User: The target is an SRPBCC family protein from Pseudomonadota.

Target sequence: MTTVNVSETVAASADDVWRIISDFGGVEPNEMIAGCTVDGEGVGAVRTITLNGGGEIIESLESHDNSAQVFSYAIINDCPLPVKNYLSTVKVSDDGNGGATVDWSSTFEAAGAPEDTVVDLIKGVYKGGIARVRSKLGL

Starting nanobody, numbered sequentially along the chain: EVQLVESGGGLVQAGGSLRLSCVASGIMSLSKNLAWYRQPPGNERDWVATIFGSITLYADSVKGRFTVSRDNAKNTLYLQMNSLEPEDTATYYCWDKKRDIWGQGTLVTVSS

In silico complex, binder last:
Amino acid sequence: MTTVNVSETVAASADDVWRIISDFGGVEPNEMIAGCTVDGEGVGAVRTITLNGGGEIIESLESHDNSAQVFSYAIINDCPLPVKNYLSTVKVSDDGNGGATVDWSSTFEAAGAPEDTVVDLIKGVYKGGIARVRSKLGL
Amino acid sequence: EVQLVESGGGLVQAGGSLRLSCVASGIMSLSKNLAWYRQPPGNERDWVATIFGSITLYADSVKGRFTVSRDNAKNTLYLQMNSLEPEDTATYYCWDKKRDIWGQGTLVTVSS
């Protein structure tokens, strides 16, 4: 079992960060991602992330708590990422200074590349996601 | 039944180049996550490179010298190997993540 944890601060309120990052279908294109669609609302919603170069990552929303500002999601298909049994949790909290802390963590098994290589890949994905949140907030 | 077949191995002088190919036979296309491994004589199988979507990952020992790619129209995975060194001598295998299957391997021998 491999664990990844990324923790970063964002210079915006926790509520503003939460509104952006908790939008389950709000995944935007980047160098890896071609697009995202979502079916359903709330727990049990399924998003389909299409990769540049082909393949899909299909994820289900496993838990969502607006008051605690935490949600979790799992990959439910045999996806192209070099991972199996992927479960992730995103938590937003007030940093005590007008900003927010985003804690993005996951557990998985590395498959098709060494564990440390996959850890670095997943950390990059989370840092990219947080950078997108900053961008949407004009930061 | 899907079989993976590697080709393109051979004897090459140090500093030379080779291009390996991996094709899937039967009724199926190569999956979206593919990797190259190599097994030096008398040693364990080592990871070389992985490709998924548009992303490529490389072992430090081959970074900058090897390039993994795929041609979806030809259902073929490639490994371009440049600036070959004697330590690159190995049997090279392709691996398909979805099916967890290996090819039979293609031998690369790099002479000094």

Model: Every structure and outcome here is a computed prediction, with no binding measurements behind it.

User: Is the nanobody's p.Thr50Val candidate predicted to strengthen or weaken binding?

Model: Predicted to weaken it greatly. Thr50, in CDR2, hydrogen-bonds to the backbone of target Gly112, while the valine candidate has no reliable placement. Valine is similar in shape but lacks the hydroxyl, so that bond probably matters. The starting design remains the current lead.

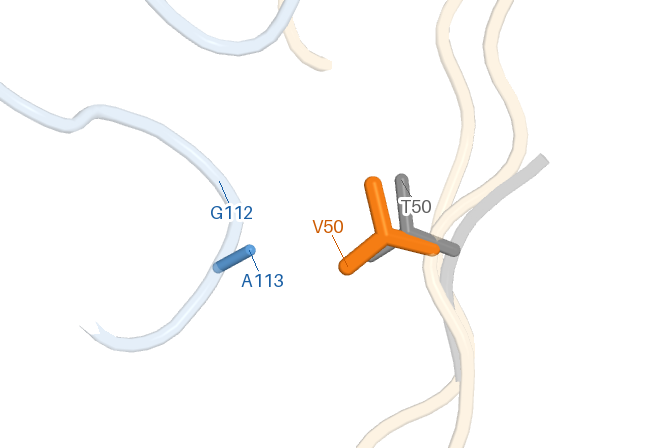
The p.Thr50Val change near target Gly112 and Ala113, with the old side chain gray, the new one orange and target residues blue. Each close-up shows one of several predicted models, with close polar atoms joined by dashes; the text counts only contacts that most of the models share.

User: Statement: p.Asn33His would impair recognition of the target. True?

Model: True, predicted recognition suffers. In CDR1, histidine keeps asparagine's packing and backbone hydrogen bond with target Pro80, and also reaches Pro82. But binder Lys97 loses target Pro82 and binder Lys98 loses target Asp78, so the ring may disturb its neighbors. Asn33 stays.

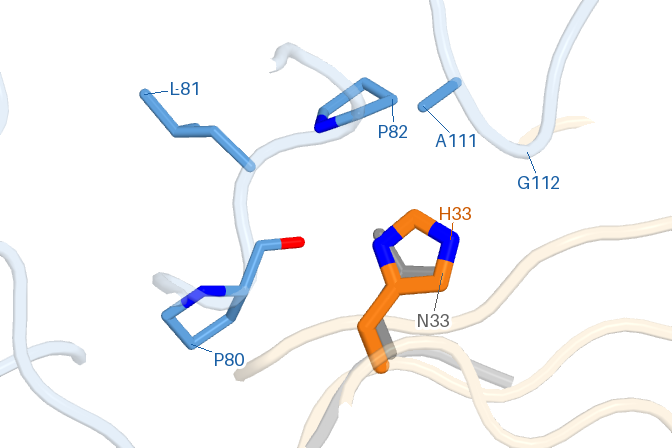
The p.Asn33His change beside target Pro80, Leu81 and Pro82.

User: Good or bad for binding: p.Lys97Asp?

Model: Bad, in the prediction. Lys97, in CDR3, forms a salt bridge with target Asp78 and hydrogen-bonds to the backbone of Cys79, Leu81 and Val83. Aspartate pairs with target Lys84 instead, but cannot donate those bonds. Binder Asn33 and Ser54 also lose hydrogen bonds. Lys97 stays.

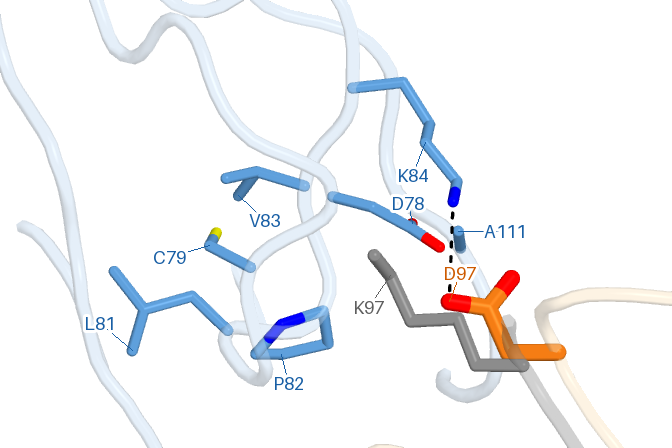
The p.Lys97Asp change with target Asp78, Cys79, Leu81, Val83 and Lys84.

User: Should p.Phe52Thr strengthen or weaken binding?

Model: It is predicted to weaken it sharply. Phe52, in CDR2, rests against target Pro80, Leu81, Pro82 and Leu121, a nonpolar patch suited to an aromatic ring. Threonine reaches only Pro80, gaining a backbone hydrogen bond there while binder Asn33 loses its own. The change is dropped.

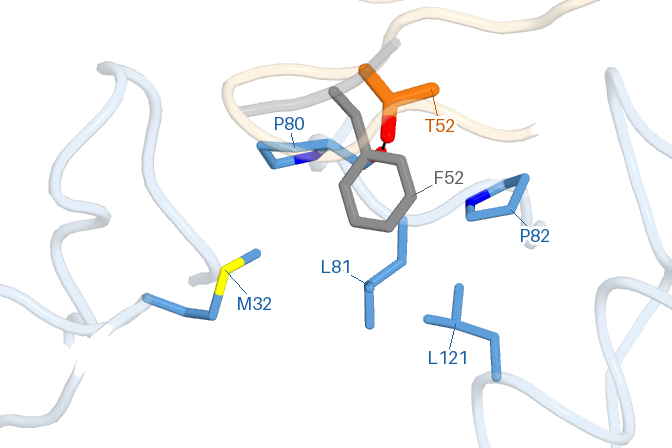
The p.Phe52Thr change against target Pro80, Leu81, Pro82 and Leu121.

User: Would it be true to say p.Leu57Ala impairs recognition?

Model: True, predicted recognition falls steeply. Leu57, in CDR2, leans on Thr117 in a target helix, and with alanine the model finds no dependable binding arrangement. A methyl group is probably too short to supply that contact. Leu57 stays.

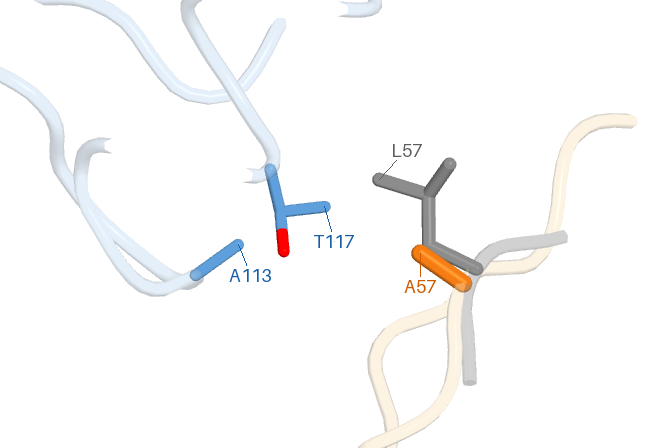
The p.Leu57Ala change near target Ala113 and Thr117.

User: Is p.Gly53Ser good or bad for binding?

Model: Good, by the prediction. The binder's CDR2 glycine only grazes target Asn52, Gly53 and Gly54. Serine nestles against target Leu51 and Gly53 and hydrogen-bonds to the backbone of Gly53 and Gly54. That apparently outweighs binder Ser54 losing its bonds to target Glu31 and Asn52. This candidate becomes the current lead.

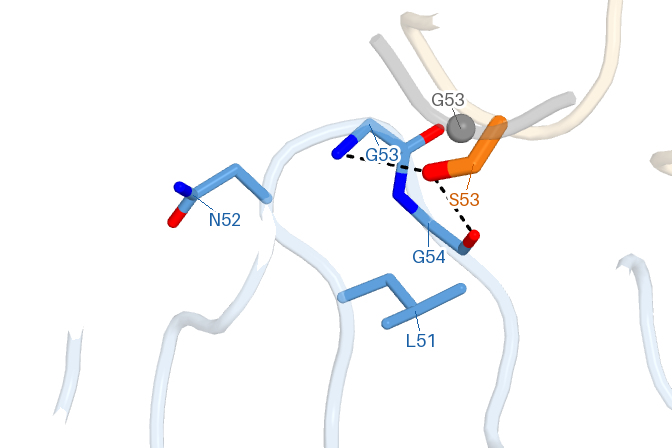
The p.Gly53Ser change beside target Leu51, Asn52, Gly53 and Gly54.

User: On that lead, does p.Lys97Ala strengthen or weaken predicted binding?

Model: It weakens predicted binding greatly. Alanine gives up the salt bridge and all the backbone bonds, merely brushing target Lys84, Ala111 and Gly112. Binder Lys98 picks up bonds to target Cys79 and Leu81, evidently without compensating, and framework Trp47 loses its bond to target Gly112. Lys97 stays.

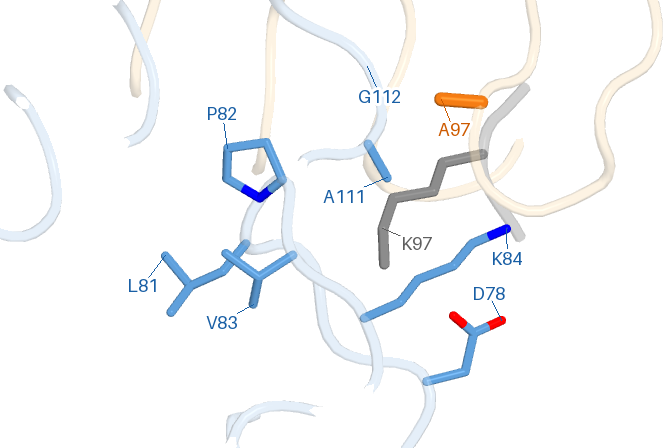
The p.Lys97Ala change near target Asp78, Lys84, Ala111 and Gly112.

User: Statement: p.Ser53Arg would impair recognition. True?

Model: True, and the predicted loss is large. Arginine lies against target Gly55 and Pro80, abandoning serine's hydrogen bonds. Binder Lys32 and Asn33 lose contacts with target Pro80, suggesting that the long side chain intrudes on CDR1. Ser53 stays.

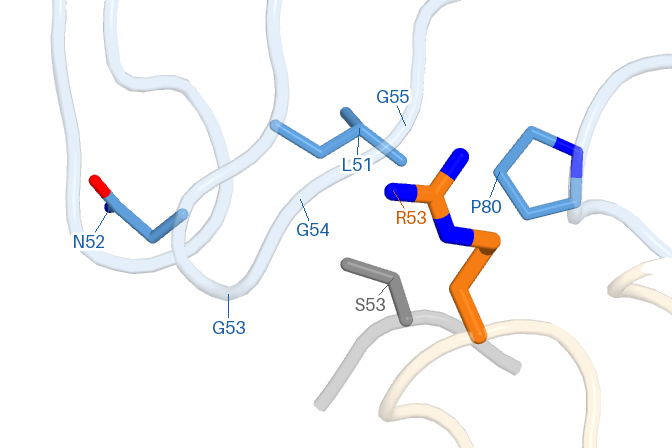
The p.Ser53Arg change with target Gly53, Gly54, Gly55 and Pro80.

User: Good or bad for binding: p.Leu57Ile?

Model: Predicted to be bad. Where leucine sits against target Thr117, isoleucine only skims it and Ala113. The two are equally large, so branching nearer the backbone probably spoils the reach. The lead keeps Leu57.

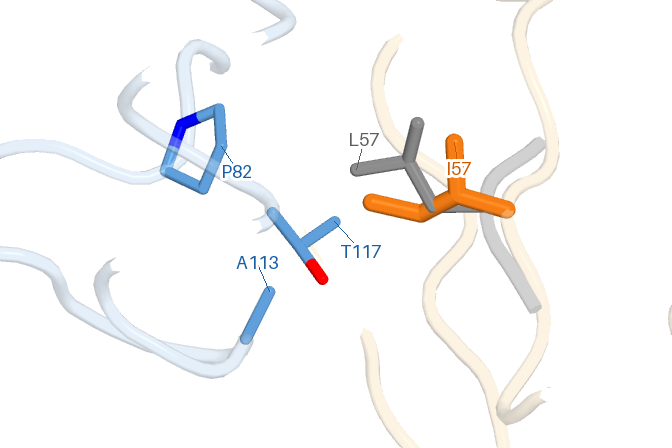
The p.Leu57Ile change near target Ala113 and Thr117.

User: Is p.Phe52Asp expected to strengthen or weaken binding?

Model: Expected to weaken it severely. The ring's packing against target Pro80, Leu81, Pro82 and Leu121 gives way to a complex that cannot be modelled with confidence. A charge is probably costly against this nonpolar patch. Phe52 stays.

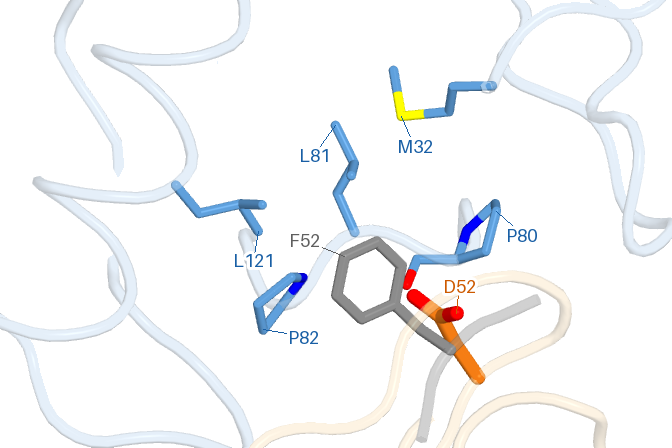
The p.Phe52Asp change facing target Pro80, Leu81, Pro82 and Leu121.

User: True or not: p.Ser53Asn would impair recognition?

Model: True, predicted recognition is much poorer. Asparagine still touches target Leu51, but bonds to the backbone of target Asn52 instead of Gly53 and Gly54. Which backbone groups are engaged seems to matter more than polarity alone. Ser53 stays.

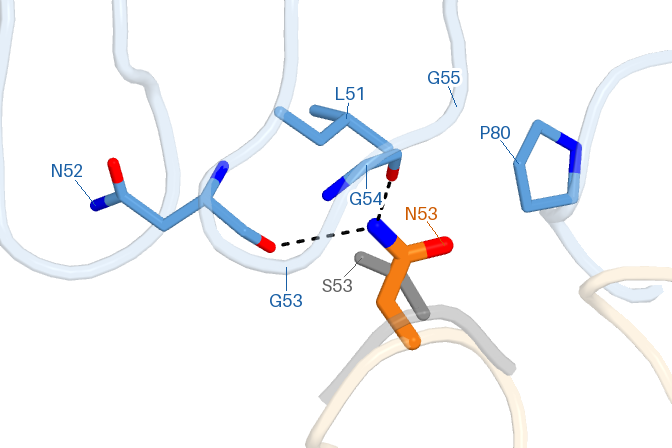
The p.Ser53Asn change beside target Leu51, Asn52, Gly53 and Gly54.

User: Is p.Met28Ile good or bad for binding?

Model: Neither, as predicted binding hardly moves. This CDR1 position makes no lasting contact with the target as either methionine or isoleucine, which likely explains the indifference. The lead keeps Met28.

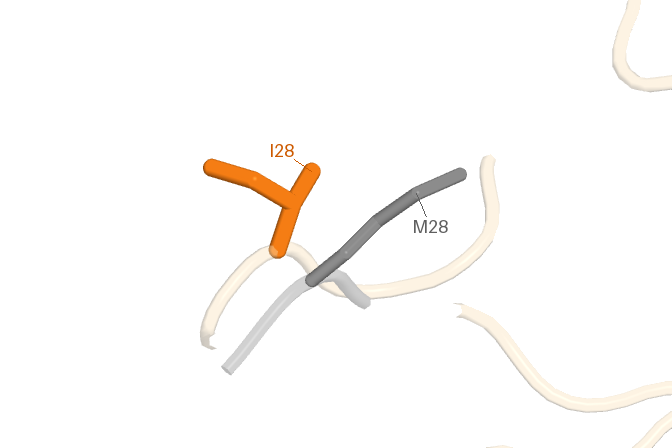
The p.Met28Ile change, with no target residue close enough to draw.

User: Would p.Phe52Gly strengthen or weaken binding?

Model: It is predicted to weaken it. Glycine holds none of the ring's contacts, and binder Asn33 shifts its hydrogen bonding from target Pro80 to Asp78 and Cys79. The contacts do not settle why this costs less than threonine or aspartate. Phe52 stays.

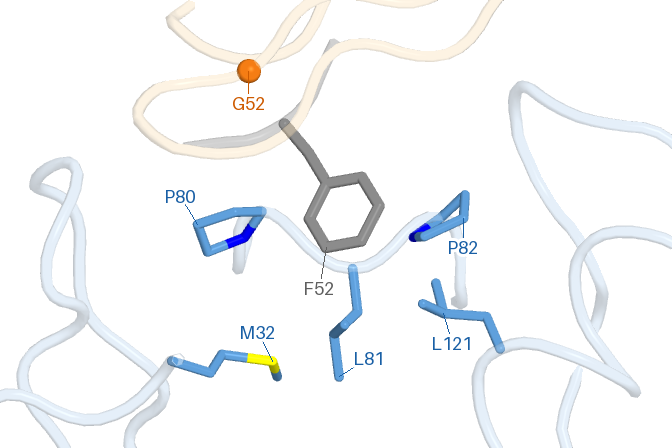
The p.Phe52Gly change near target Pro80, Leu81, Pro82 and Leu121.

User: Statement: p.Lys32Glu would impair recognition. True?

Model: Not true; predicted recognition stays steady. At this CDR1 position, both lysine and glutamate lie against target Gly54, Gly55 and Pro80. Those partners are uncharged, which may be why reversing the charge matters little. The current lead is unchanged.

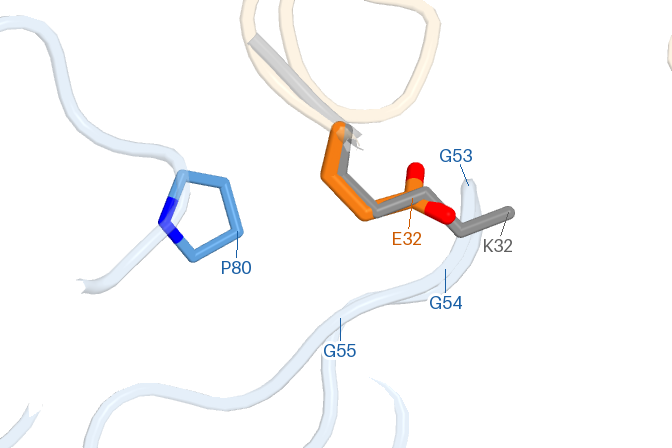
The p.Lys32Glu change against target Gly54, Gly55 and Pro80.

User: Good or bad for binding: p.Ser53Leu?

Model: Very bad, the prediction says. Leucine touches target Leu51 and Pro80, but its side chain cannot replace serine's hydrogen bonds to target Gly53 and Gly54. Nonpolar contact seems a poor substitute here. Ser53 stays.

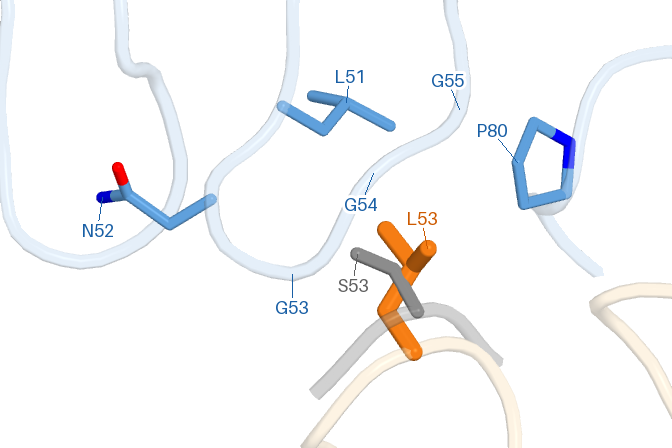
The p.Ser53Leu change with target Leu51, Gly53, Gly54 and Pro80.

User: Is p.Lys32Tyr predicted to strengthen or weaken binding?

Model: Predicted to strengthen it. Tyrosine meets the same target residues as lysine, Gly54, Gly55 and Pro80, so the contacts alone do not explain the gain. A flat ring may cover the glycines and proline better than a flexible chain does. This candidate becomes the current lead.

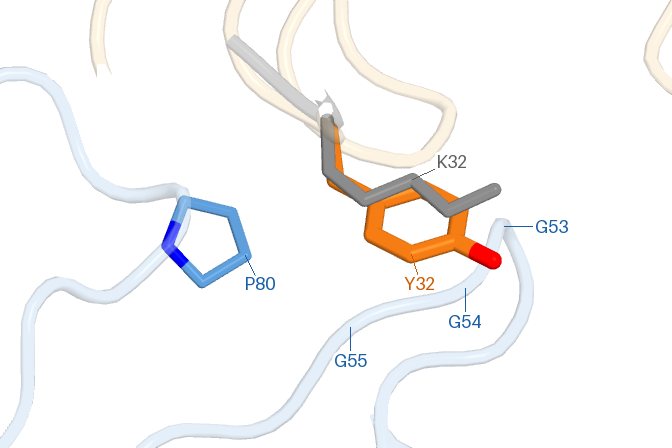
The p.Lys32Tyr change against target Gly54, Gly55 and Pro80.

User: On that lead, is it true that p.Ser53Asp would impair recognition?

Model: Not true; predicted recognition is about the same. Aspartate keeps serine's packing on target Leu51 and Gly53 and its backbone bonds to Gly53 and Gly54, adding one to Gly55. Preserving those bonds may be why it is tolerated while the similarly sized asparagine is not. The lead keeps Ser53.

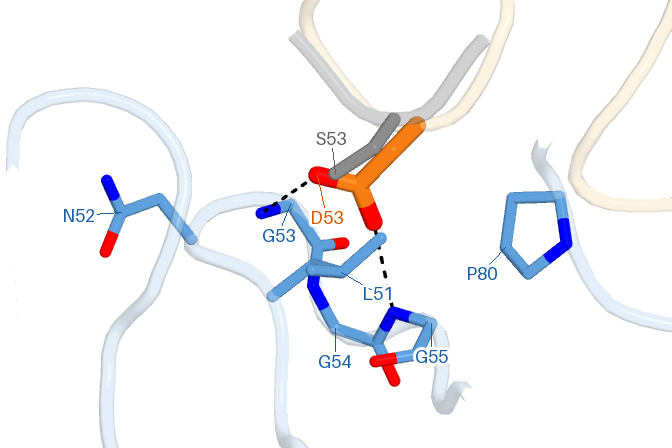
The p.Ser53Asp change beside target Leu51, Gly53, Gly54 and Gly55.

User: Which design is best overall?

Model: The one carrying p.Gly53Ser and p.Lys32Tyr. Its predicted binding is far better than the starting nanobody's, and its interface is modelled with confidence.

Final sequence: EVQLVESGGGLVQAGGSLRLSCVASGIMSLSYNLAWYRQPPGNERDWVATIFSSITLYADSVKGRFTVSRDNAKNTLYLQMNSLEPEDTATYYCWDKKRDIWGQGTLVTVSS

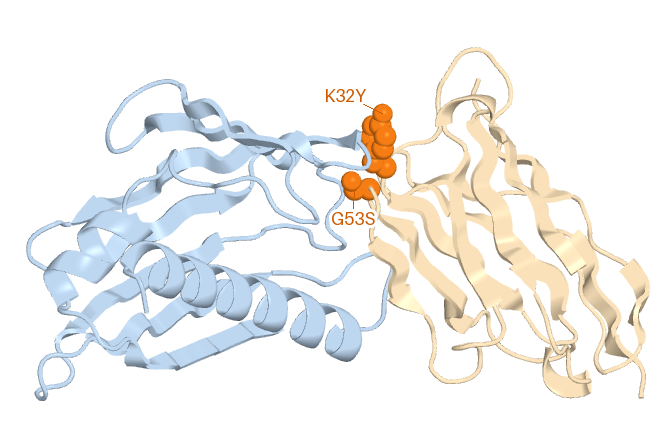
The whole final complex, with the target pale blue, the binder pale orange and the side chains changed by p.Lys32Tyr and p.Gly53Ser as orange spheres.

User: What does this target want from a binder?

Model: The predictions favor hydrogen bonds to exposed loop backbone, combined with well-fitted packing. Along the target's loop from Asp78 to Val83, they favor binder Lys97 for its salt bridge and backbone bonds, Phe52 for the nonpolar patch extending to target Leu121, and Asn33 over histidine beside target Pro80.

At target Gly53 and Gly54, binder position 53 does best with a compact polar residue that bonds to both, serine or aspartate. Nearby, binder position 32 favors tyrosine over lysine or glutamate. Elsewhere, the predictions favor binder Thr50 bonding to target Gly112 and binder Leu57 reaching target Thr117.

They disfavor valine at binder position 50, small or charged replacements for Phe52, alanine or isoleucine at 57, alanine or aspartate at 97, and arginine, leucine or asparagine at 53.